Researcher: How does the starting minibinder sit on its target, a DUF302 domain-containing protein from Flavobacteriaceae?

Target: MERKNPAKKKGMKNQNYTESQHTAFCISQRYGSQPFSEILDNIKGALKRREFDILFELNLKDYLKNHLKDMPSQVILSVCNPETAFSALSKDPQTGIFLPCSVTVKEIEQGNIKVSIEDTGITWSPSKELTQIARKTTETLKGILPEAEQPGMKL

Starting design: DRDRDRDERDADEEEEGGEEAAALDEILRRVARVLLELFEAIDKNEVNAPTLRRFIRRLKNILEFADDGGDEFDGLKQFVRAQIVKLERLLNN

Structure prediction before any mutation:
């Protein structure tokens, strides 16, 4: 029960909180050589080649354009690798079922596209048994980042 | 007046088809708005415990609203649940 220390040095001003979480949550890369739609298509292709299904896609601009003029393009993909989902369910049937990972593609400004992938080793809060699976998922997701500008490159 | 009766009949037909489409559109709009605000707060390093609690509450309210809407939102519900779990981890760590 003594998980929580009294106040925990509230004087920290949440700096640790904000900086650590942003860095620890996502692995991001920026691209400047192709337009948003090409980066998005390349990312979807890279996900597909790694056997991720796209369970849900939310295109913020297409949905909010009647409320926000000149909104930059931003797409959120919720993706799942069925093999990983099966493995997670086999080890923990109650908690791994509905933690799909997120991949976002966001136009920061014209000619500056940011792709971010979820670090599932952190966001799944894995038990010991799930830690390897979560880290493998992050490793596999990281592989899509080089393909954002060079899709399907194999030797 | 019978305008109320006419409105009720038209509302029923419109409600059956139009209300379902309007409810879906509203749910998606609310999700998109919360996510846009959340991601901007993260990008600007403006996330703190009160802000996280507010985002969690907004997402939970949307999820309850979507549960009333049936199965057709299963992918959206899964996505929103995953976001809530992530934010709760942040708040409790």
């Amino acid at each position: 029960m003594e998980r929580k220390n009294p106040a925990k040095k509230k004087g920290m001003k949440n700096q640790n909180y904000t900086e650590s979480q942003h860095t620890a949550f996502c692995i991001s890369q920026r691209y400047g050589s192709q337009p948003f739609s090409e980066i998005l298509d390349n990312i979807k292709g890279a996900l597909k080649r790694r056997e991720f299904d796209i369970l849900f896609e939310l295109n913020l601009k297409d949905y909010l354009k009647n409320h926000l003029k000149d909104m930059p393009s931003q797409v959120i993909l919720s993706v799942c690798n069925p093999e990983t989902a099966f493995s997670a369910l086999s080890k923990d049937p109650q908690t791994g079922i509905f933690l799909p990972c997120s991949v976002t593609v966001k136009e920061i400004e014209q000619g500056n596209i940011k792709v971010s992938i979820e670090d599932t080793g952190i966001t799944w809060s894995p038990s010991k048994e799930l830690t390897q699976i979560a880290r493998k998922t992050t490793e596999t997701l990281k592989g899509i980042l080089p393909e954002a500008e060079q899709p399907g490159m194999k030797l | 007046d019978r305008d109320r009766d006419r409105d009720e009949r038209d509302a029923d037909e419109e409600e059956e088809g139009g209300e379902e489409a309007a409810a879906l559109d509203e749910i998606l709009r609310r999700v998109a708005r919360v996510l846009l605000e959340l991601f901007e707060a993260i990008d600007k390093n403006e996330v703190n415990a009160p802000t996280l609690r507010r985002f969690i509450r907004r997402l939970k309210n949307i999820l309850e609203f979507a549960d009333d809407g049936g199965d057709e939102f299963d992918g959206l519900k899964q996505f929103v649940r995953a976001q809530i779990v992530k934010l709760e981890r942040l708040l409790n760590n």

Modeller: The binder's helix 3 lays Leu28, Ala32 and Leu36 against the target's helical Leu60, Tyr63 and Leu64, and Leu35 and Phe39 against its strand residue Ile76. On binder helix 5, Leu76 and Phe79 cover target Phe56. Salt bridges join binder Asp43 and Lys86 to target Lys106 and Glu118, respectively. These structures and all the binding effects are predictions, which may be mistaken.

Researcher: What happens with the binder swaps Glu26 to Ser, Leu28 to Met and Phe79 to Trp?

Modeller: Together they are predicted to be harmless, but are not kept. Position 26 makes no lasting contact, and Met28 meets target Tyr63 as leucine does. Trp79 stays on target Phe56, giving up Ile76 while adding a hydrogen bond to Ser78, perhaps an even trade.

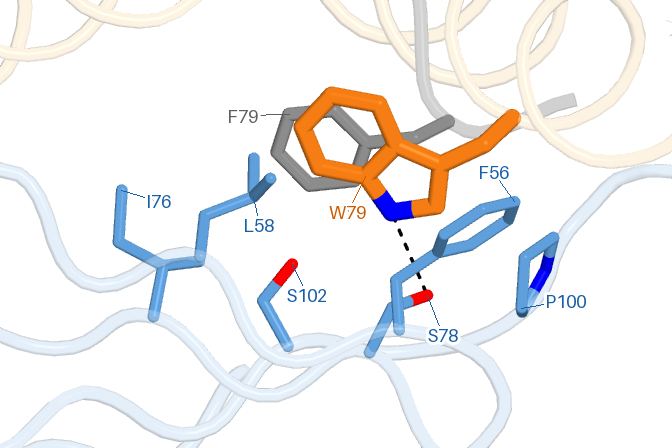
Phe79 to Trp near target Phe56, Ile76 and Ser78, with the old side chain gray, the new one orange and target residues blue. Here and below, any dashes link polar atoms that lie close in one sampled model; some don't hold up in repeat predictions, and the text doesn't count them.

Researcher: And Leu36 to Tyr, Ala82 to Ser and Asn93 to Gln?

Modeller: This candidate is a better predicted binder and becomes the best design so far. Tyr36 retains target Leu60, Leu64 and Met71 and also reaches Leu68, plausibly because its ring spans more of that hydrophobic patch. Ser82 trades target Leu99 for a brush with Ile97, and Gln93 gains a hydrogen bond to target Ser125. Any of them could contribute.

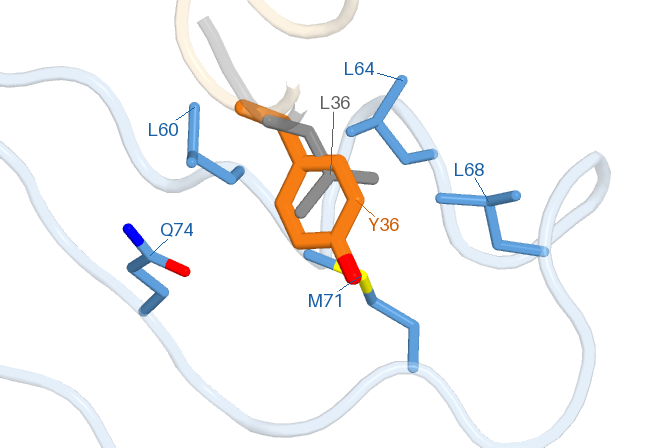
Leu36 to Tyr among target Leu60, Leu64, Leu68 and Met71.

Researcher: On that design, what about Lys86 to Leu and Gln93 to Arg?

Modeller: The pair is predicted to be harmful. Leu86 finds target Phe25 and Thr123, but cannot replace lysine's salt bridge to Glu118 or its hydrogen bonds to the backbone of Phe98 and Pro100. That probably outweighs what Arg93 adds at target Ile122.

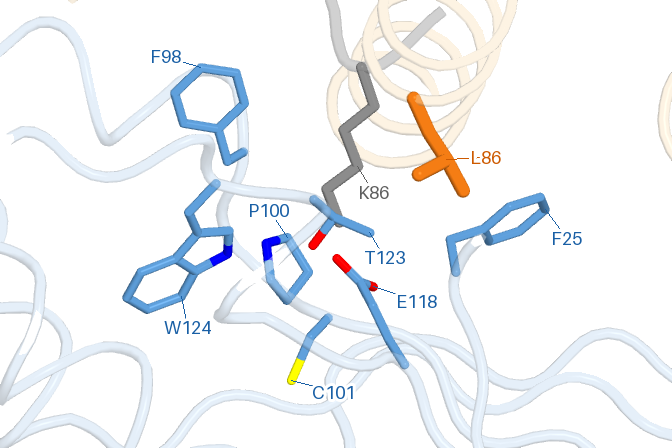
Lys86 to Leu near target Phe25, Phe98, Pro100, Glu118 and Thr123.

Researcher: How do Arg29 to Lys and Arg81 to His fare?

Modeller: Predicted binding is about unchanged, so neither is carried forward. On helix 3, Lys29 keeps target Tyr63 but loses His67. On helix 5, His81 settles against target Ile97, which arginine only grazes.

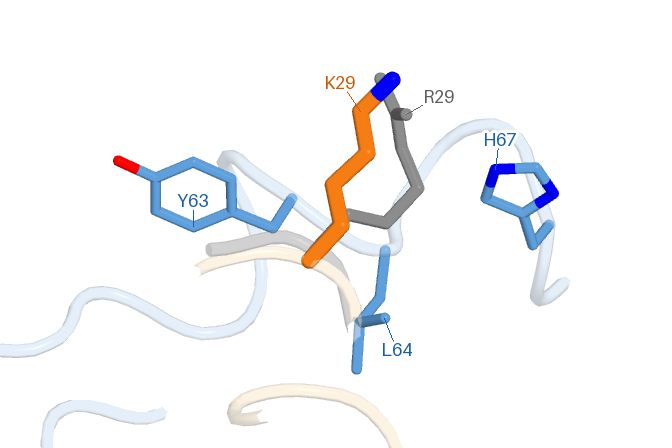
Arg29 to Lys beside target Tyr63, Leu64 and His67.

Researcher: What about Phe39 to Tyr with Leu76 to Met?

Modeller: That gives a far better predicted binder, now the best design so far. Tyr39 holds target Ile76 and extends to Thr104, a polar neighbour that may suit its hydroxyl. Flexible Met76 takes over leucine's place on target Phe56. Binder Ala32, Gln78 and Phe79 also gain target Leu58, Pro100 and Ser102, respectively. This suggests a closer overall fit, though neither swap can claim it alone.

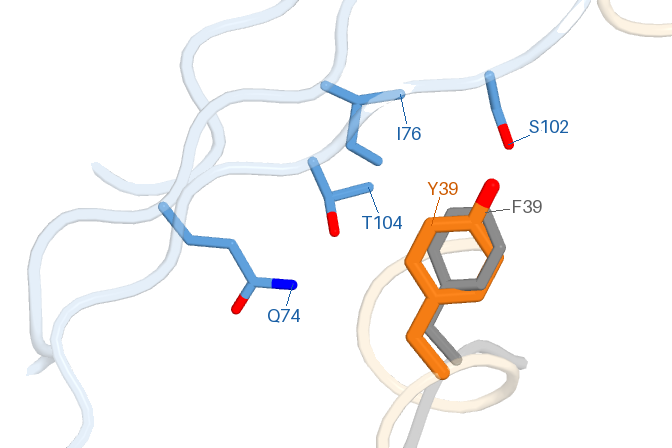
Phe39 to Tyr near target Gln74, Ile76, Ser102 and Thr104.

Researcher: And Tyr36 to Glu with Asp43 to Glu?

Modeller: It is a poorer predicted binder. Glu36 loses target Leu60 and Met71 and brings a charge to a hydrophobic patch, a likely cost. Further along helix 3, Glu43 keeps aspartate's salt bridge to target Lys106 but not the one to Lys114, and binder Glu40 loses its bridge to Lys106.

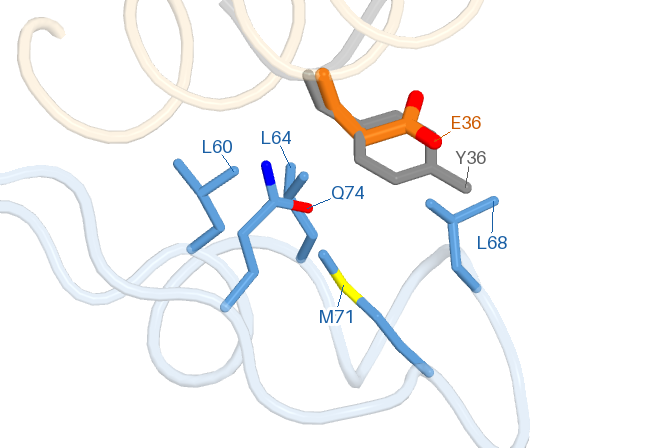
Tyr36 to Glu among target Leu60, Leu64, Leu68 and Met71.

Researcher: What do Met76 to Val and Gln78 to Met do?

Modeller: These helix 5 swaps are predicted to be harmful. Valine seems too short to cover target Phe56 as methionine does, and Met78 lets go of target Pro100. Helix 3 also loses some contact with target Leu58 and Leu60.

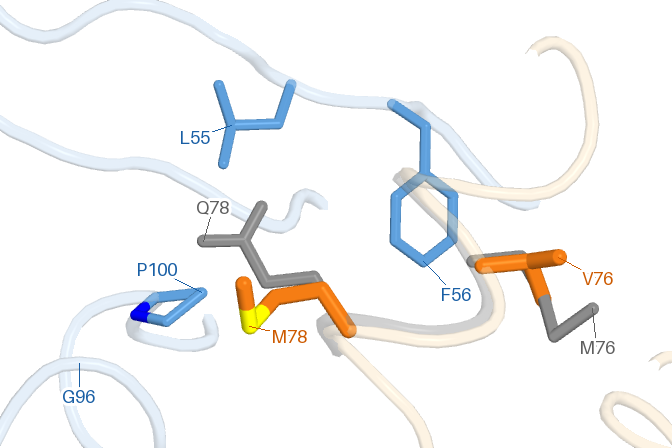
Met76 to Val and Gln78 to Met near target Phe56 and Pro100.

Researcher: How about Val31 to Met, Tyr36 to Asp and Phe79 to Gln?

Modeller: The candidate is a far poorer predicted binder. Its placement is too uncertain to describe new contacts. Val31 only skims target Leu58, whereas Tyr36 covers the target's leucine patch and Phe79 its Phe56 and Ile76. Replacing both rings with polar groups is the probable cause.

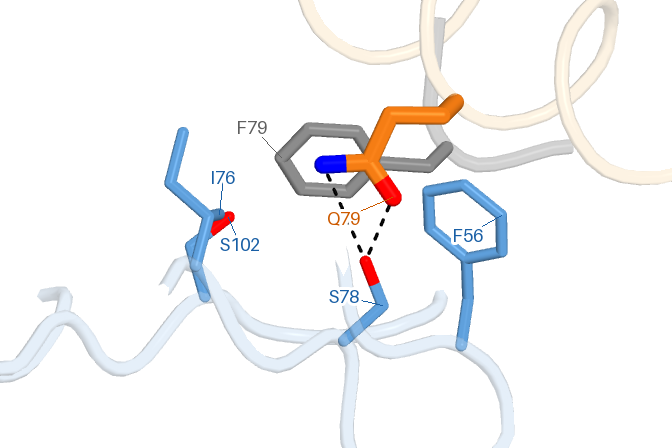
Phe79 to Gln with target Phe56, Ile76, Ser78 and Ser102.

Researcher: And Asp25 to Ser, Ala32 to Glu and Gly75 to Lys?

Modeller: Together they are predicted to be very harmful. Ala32 nestles against target Leu58 and Leu64, while Glu32 leaves both for Tyr63, suggesting that a larger, charged group fits badly there. Positions 25 and 75 have at most faint target contact before and after.

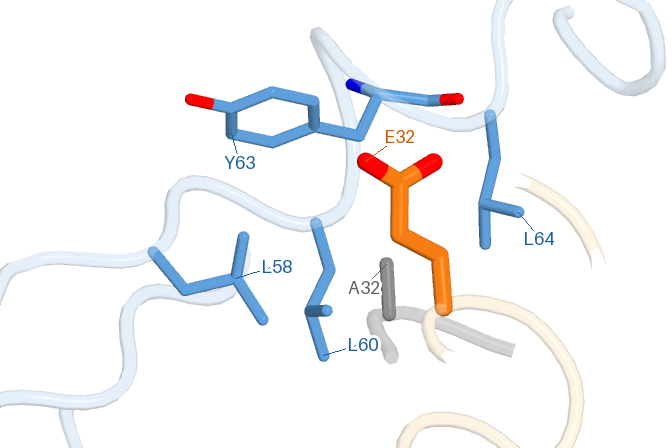
Ala32 to Glu near target Leu58, Leu60, Tyr63 and Leu64.

Researcher: What comes of Ile42 to Tyr and Ser82 to Leu?

Modeller: A poorer predicted binder. Tyr42 contacts target His22 in place of isoleucine's hydrophobic partner, Phe25. Leu82 keeps target Pro100 but loses Phe98. Binder Ala32, Gln78 and Phe79 shed contacts too, so the fit may loosen, though it is unclear which swap is responsible.

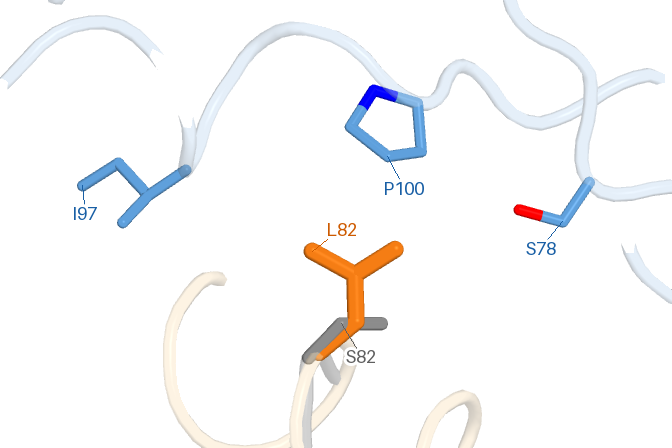
Ser82 to Leu near target Ser78, Ile97 and Pro100, with the old binder overlaid on the new pose.

Researcher: And Met76 to Gln with Leu87 to Val?

Modeller: This pair is predicted to be harmful. Glutamine is about as long as methionine yet hardly reaches target Phe56, which suggests the site wants hydrophobicity as well as length. Val87 also gives up a light touch on target Phe25.

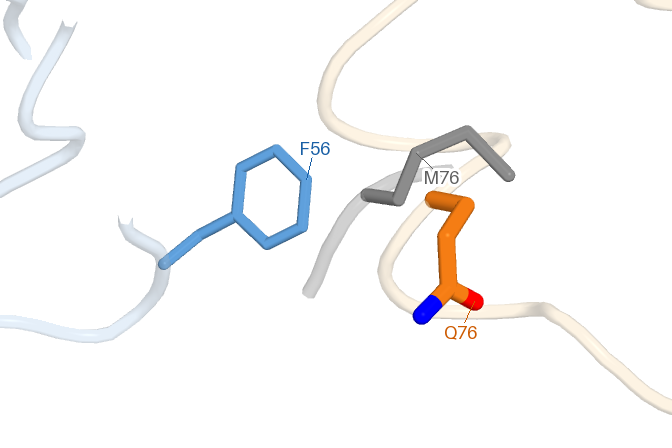
Met76 to Gln beside target Phe56.

Researcher: What about Asp25 to Glu, Asp67 to Glu and Val85 to Ala?

Modeller: They are predicted to be harmless, with no gain, and are set aside. The longer Glu25 leans more fully on target Tyr63, and position 67, on binder helix 4, stays off the interface. Ala85 still meets target Ile97 and Phe98, so valine's bulk looks dispensable.

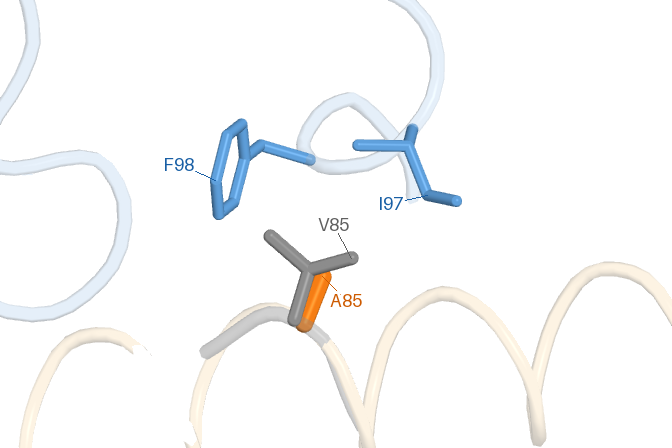
Val85 to Ala against target Ile97 and Phe98.

Researcher: And Arg33 to Tyr with Val85 to Ala?

Modeller: Predicted binding again stays level, and the best design so far stands. Ala85 keeps the same partners. Tyr33 rests on target Leu64 and Leu68, where arginine only brushes Leu64 and His67, but the added contact brings no evident benefit.

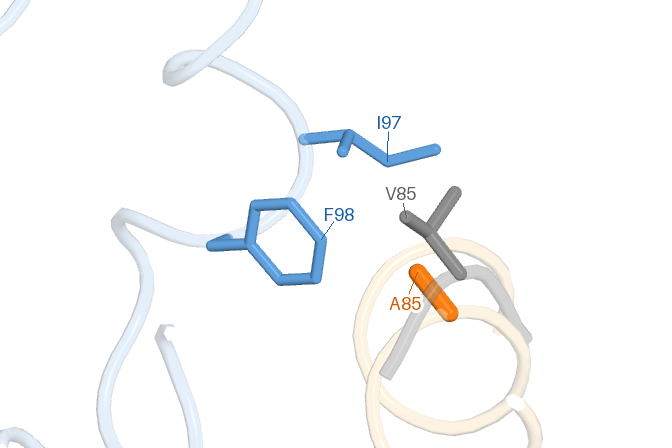
Val85 to Ala beside target Ile97 and Phe98.

Researcher: How do Arg33 to Lys and Leu90 to Ser compare?

Modeller: Both together are predicted to be harmless, and neither is retained. Lys33 stays at the fringe of target Leu64. Ser90 touches target Phe25 as leucine does, so this end of helix 5 seems not to need a large hydrophobic group.

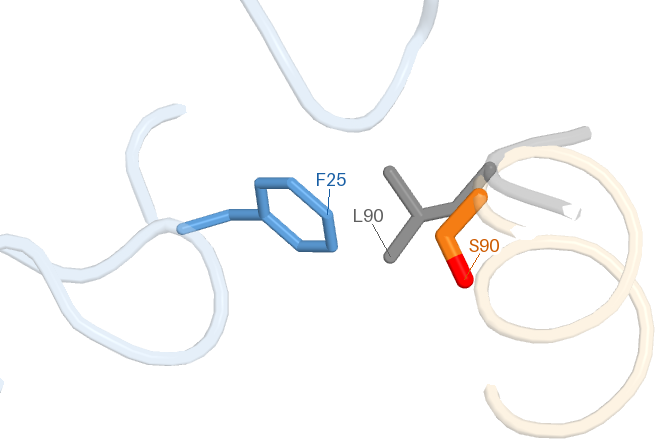
Leu90 to Ser beside target Phe25.

Researcher: What about Asp5 to Met and Leu35 to Met?

Modeller: This is a better predicted binder and takes over as the best design so far. The contacts do not explain why. Position 5, on binder helix 1, has no stable target contact either way, Met35 lies on target Ile76 as leucine does, and binder Phe79 loses target Ser102.

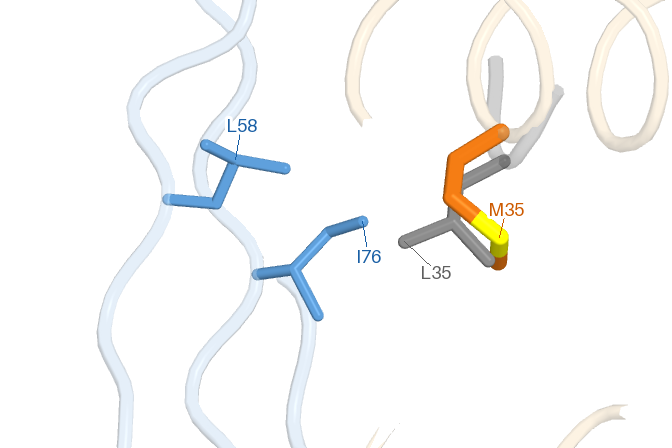
Leu35 to Met near target Leu58 and Ile76.

Researcher: From there, what do Ala32 to Arg and Arg33 to His do?

Modeller: They are predicted to be strongly harmful. Ala32 is now surrounded by target Leu58, Leu60, Tyr63 and Leu64. Arg32 adds a hydrogen bond to the backbone of target Asn59 but loses Leu64, while His33 moves onto target Tyr63. Binder Leu28 loses target Leu58 and Tyr63, as though arginine wedges the helix away.

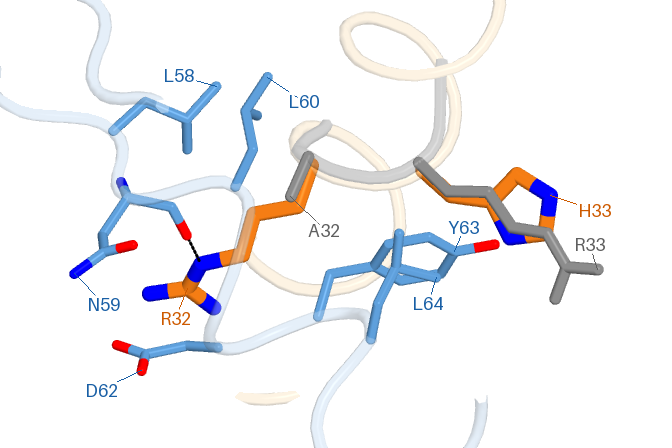
Ala32 to Arg and Arg33 to His near target Leu58, Asn59, Leu60, Tyr63 and Leu64.

Researcher: And Asp25 to Leu with Ala32 to Leu?

Modeller: The result is a much poorer predicted binder. Leu25 firms up contact with target Tyr63, and Leu32 keeps all of alanine's partners. However, binder Leu28 and Val31 come off target Leu58, and Leu28 off Phe56 too. Since leucine is uncharged, bulk at position 32 is the likely problem it shares with glutamate and arginine, although none appears without another swap.

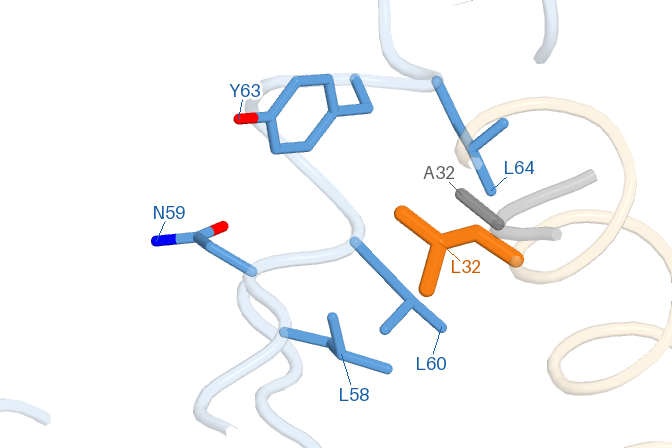
Ala32 to Leu among target Leu58, Leu60, Tyr63 and Leu64.

Researcher: What about Ser82 to Glu and Arg89 to Lys?

Modeller: These are predicted to be about neutral and are not kept. The binder shifts, bringing both new side chains onto target Leu99. Lys89 retains target Ser125 but loses Phe98 and arginine's hydrogen bond to the Trp124 backbone. Gains along helix 5 may offset helix 3's losses at target Phe56 and Leu58.

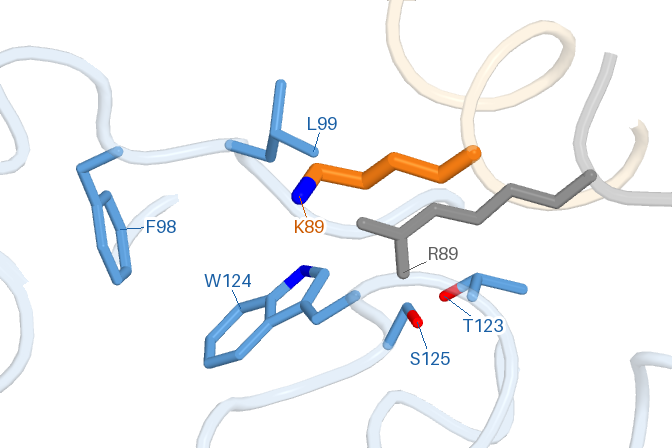
Arg89 to Lys near target Phe98, Leu99, Trp124 and Ser125.

Researcher: Which design comes out best overall?

Modeller: The one carrying Met5, Met35, Tyr36, Tyr39, Met76, Ser82 and Gln93. It is a far better predicted binder than the start, with a confidently modelled interface.

Final design: DRDRMRDERDADEEEEGGEEAAALDEILRRVARVMYELYEAIDKNEVNAPTLRRFIRRLKNILEFADDGGDEFDGMKQFVRSQIVKLERLLNQ

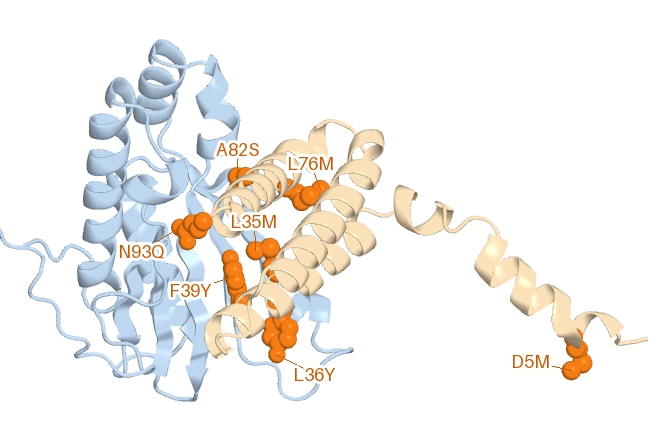
The final complex, with the target pale blue, the binder pale orange and side chains that differ from the start as orange spheres.

Researcher: So what does this target want from a binder?

Modeller: The predictions favor a close hydrophobic fit from helices 3 and 5, with the caution that every swap comes in company. On helix 3, they favor a small Ala32 among the target's leucines and Tyr63, an aromatic Tyr36 reaching target Leu68 and Met71, and Met35 and Tyr39 over target Ile76. On helix 5, they favor a long hydrophobic residue at 76 and an aromatic ring at 79, both on target Phe56. Charges look best placed where they have partners: binder Glu40 and Asp43 with target Lys106, and binder Lys86 with target Glu118. Binder positions 33, 85 and 90 seem more forgiving. The changes to avoid are bulk at 32, acids at 36, short or polar side chains at 76, and losing the ring at 79 or the lysine at 86.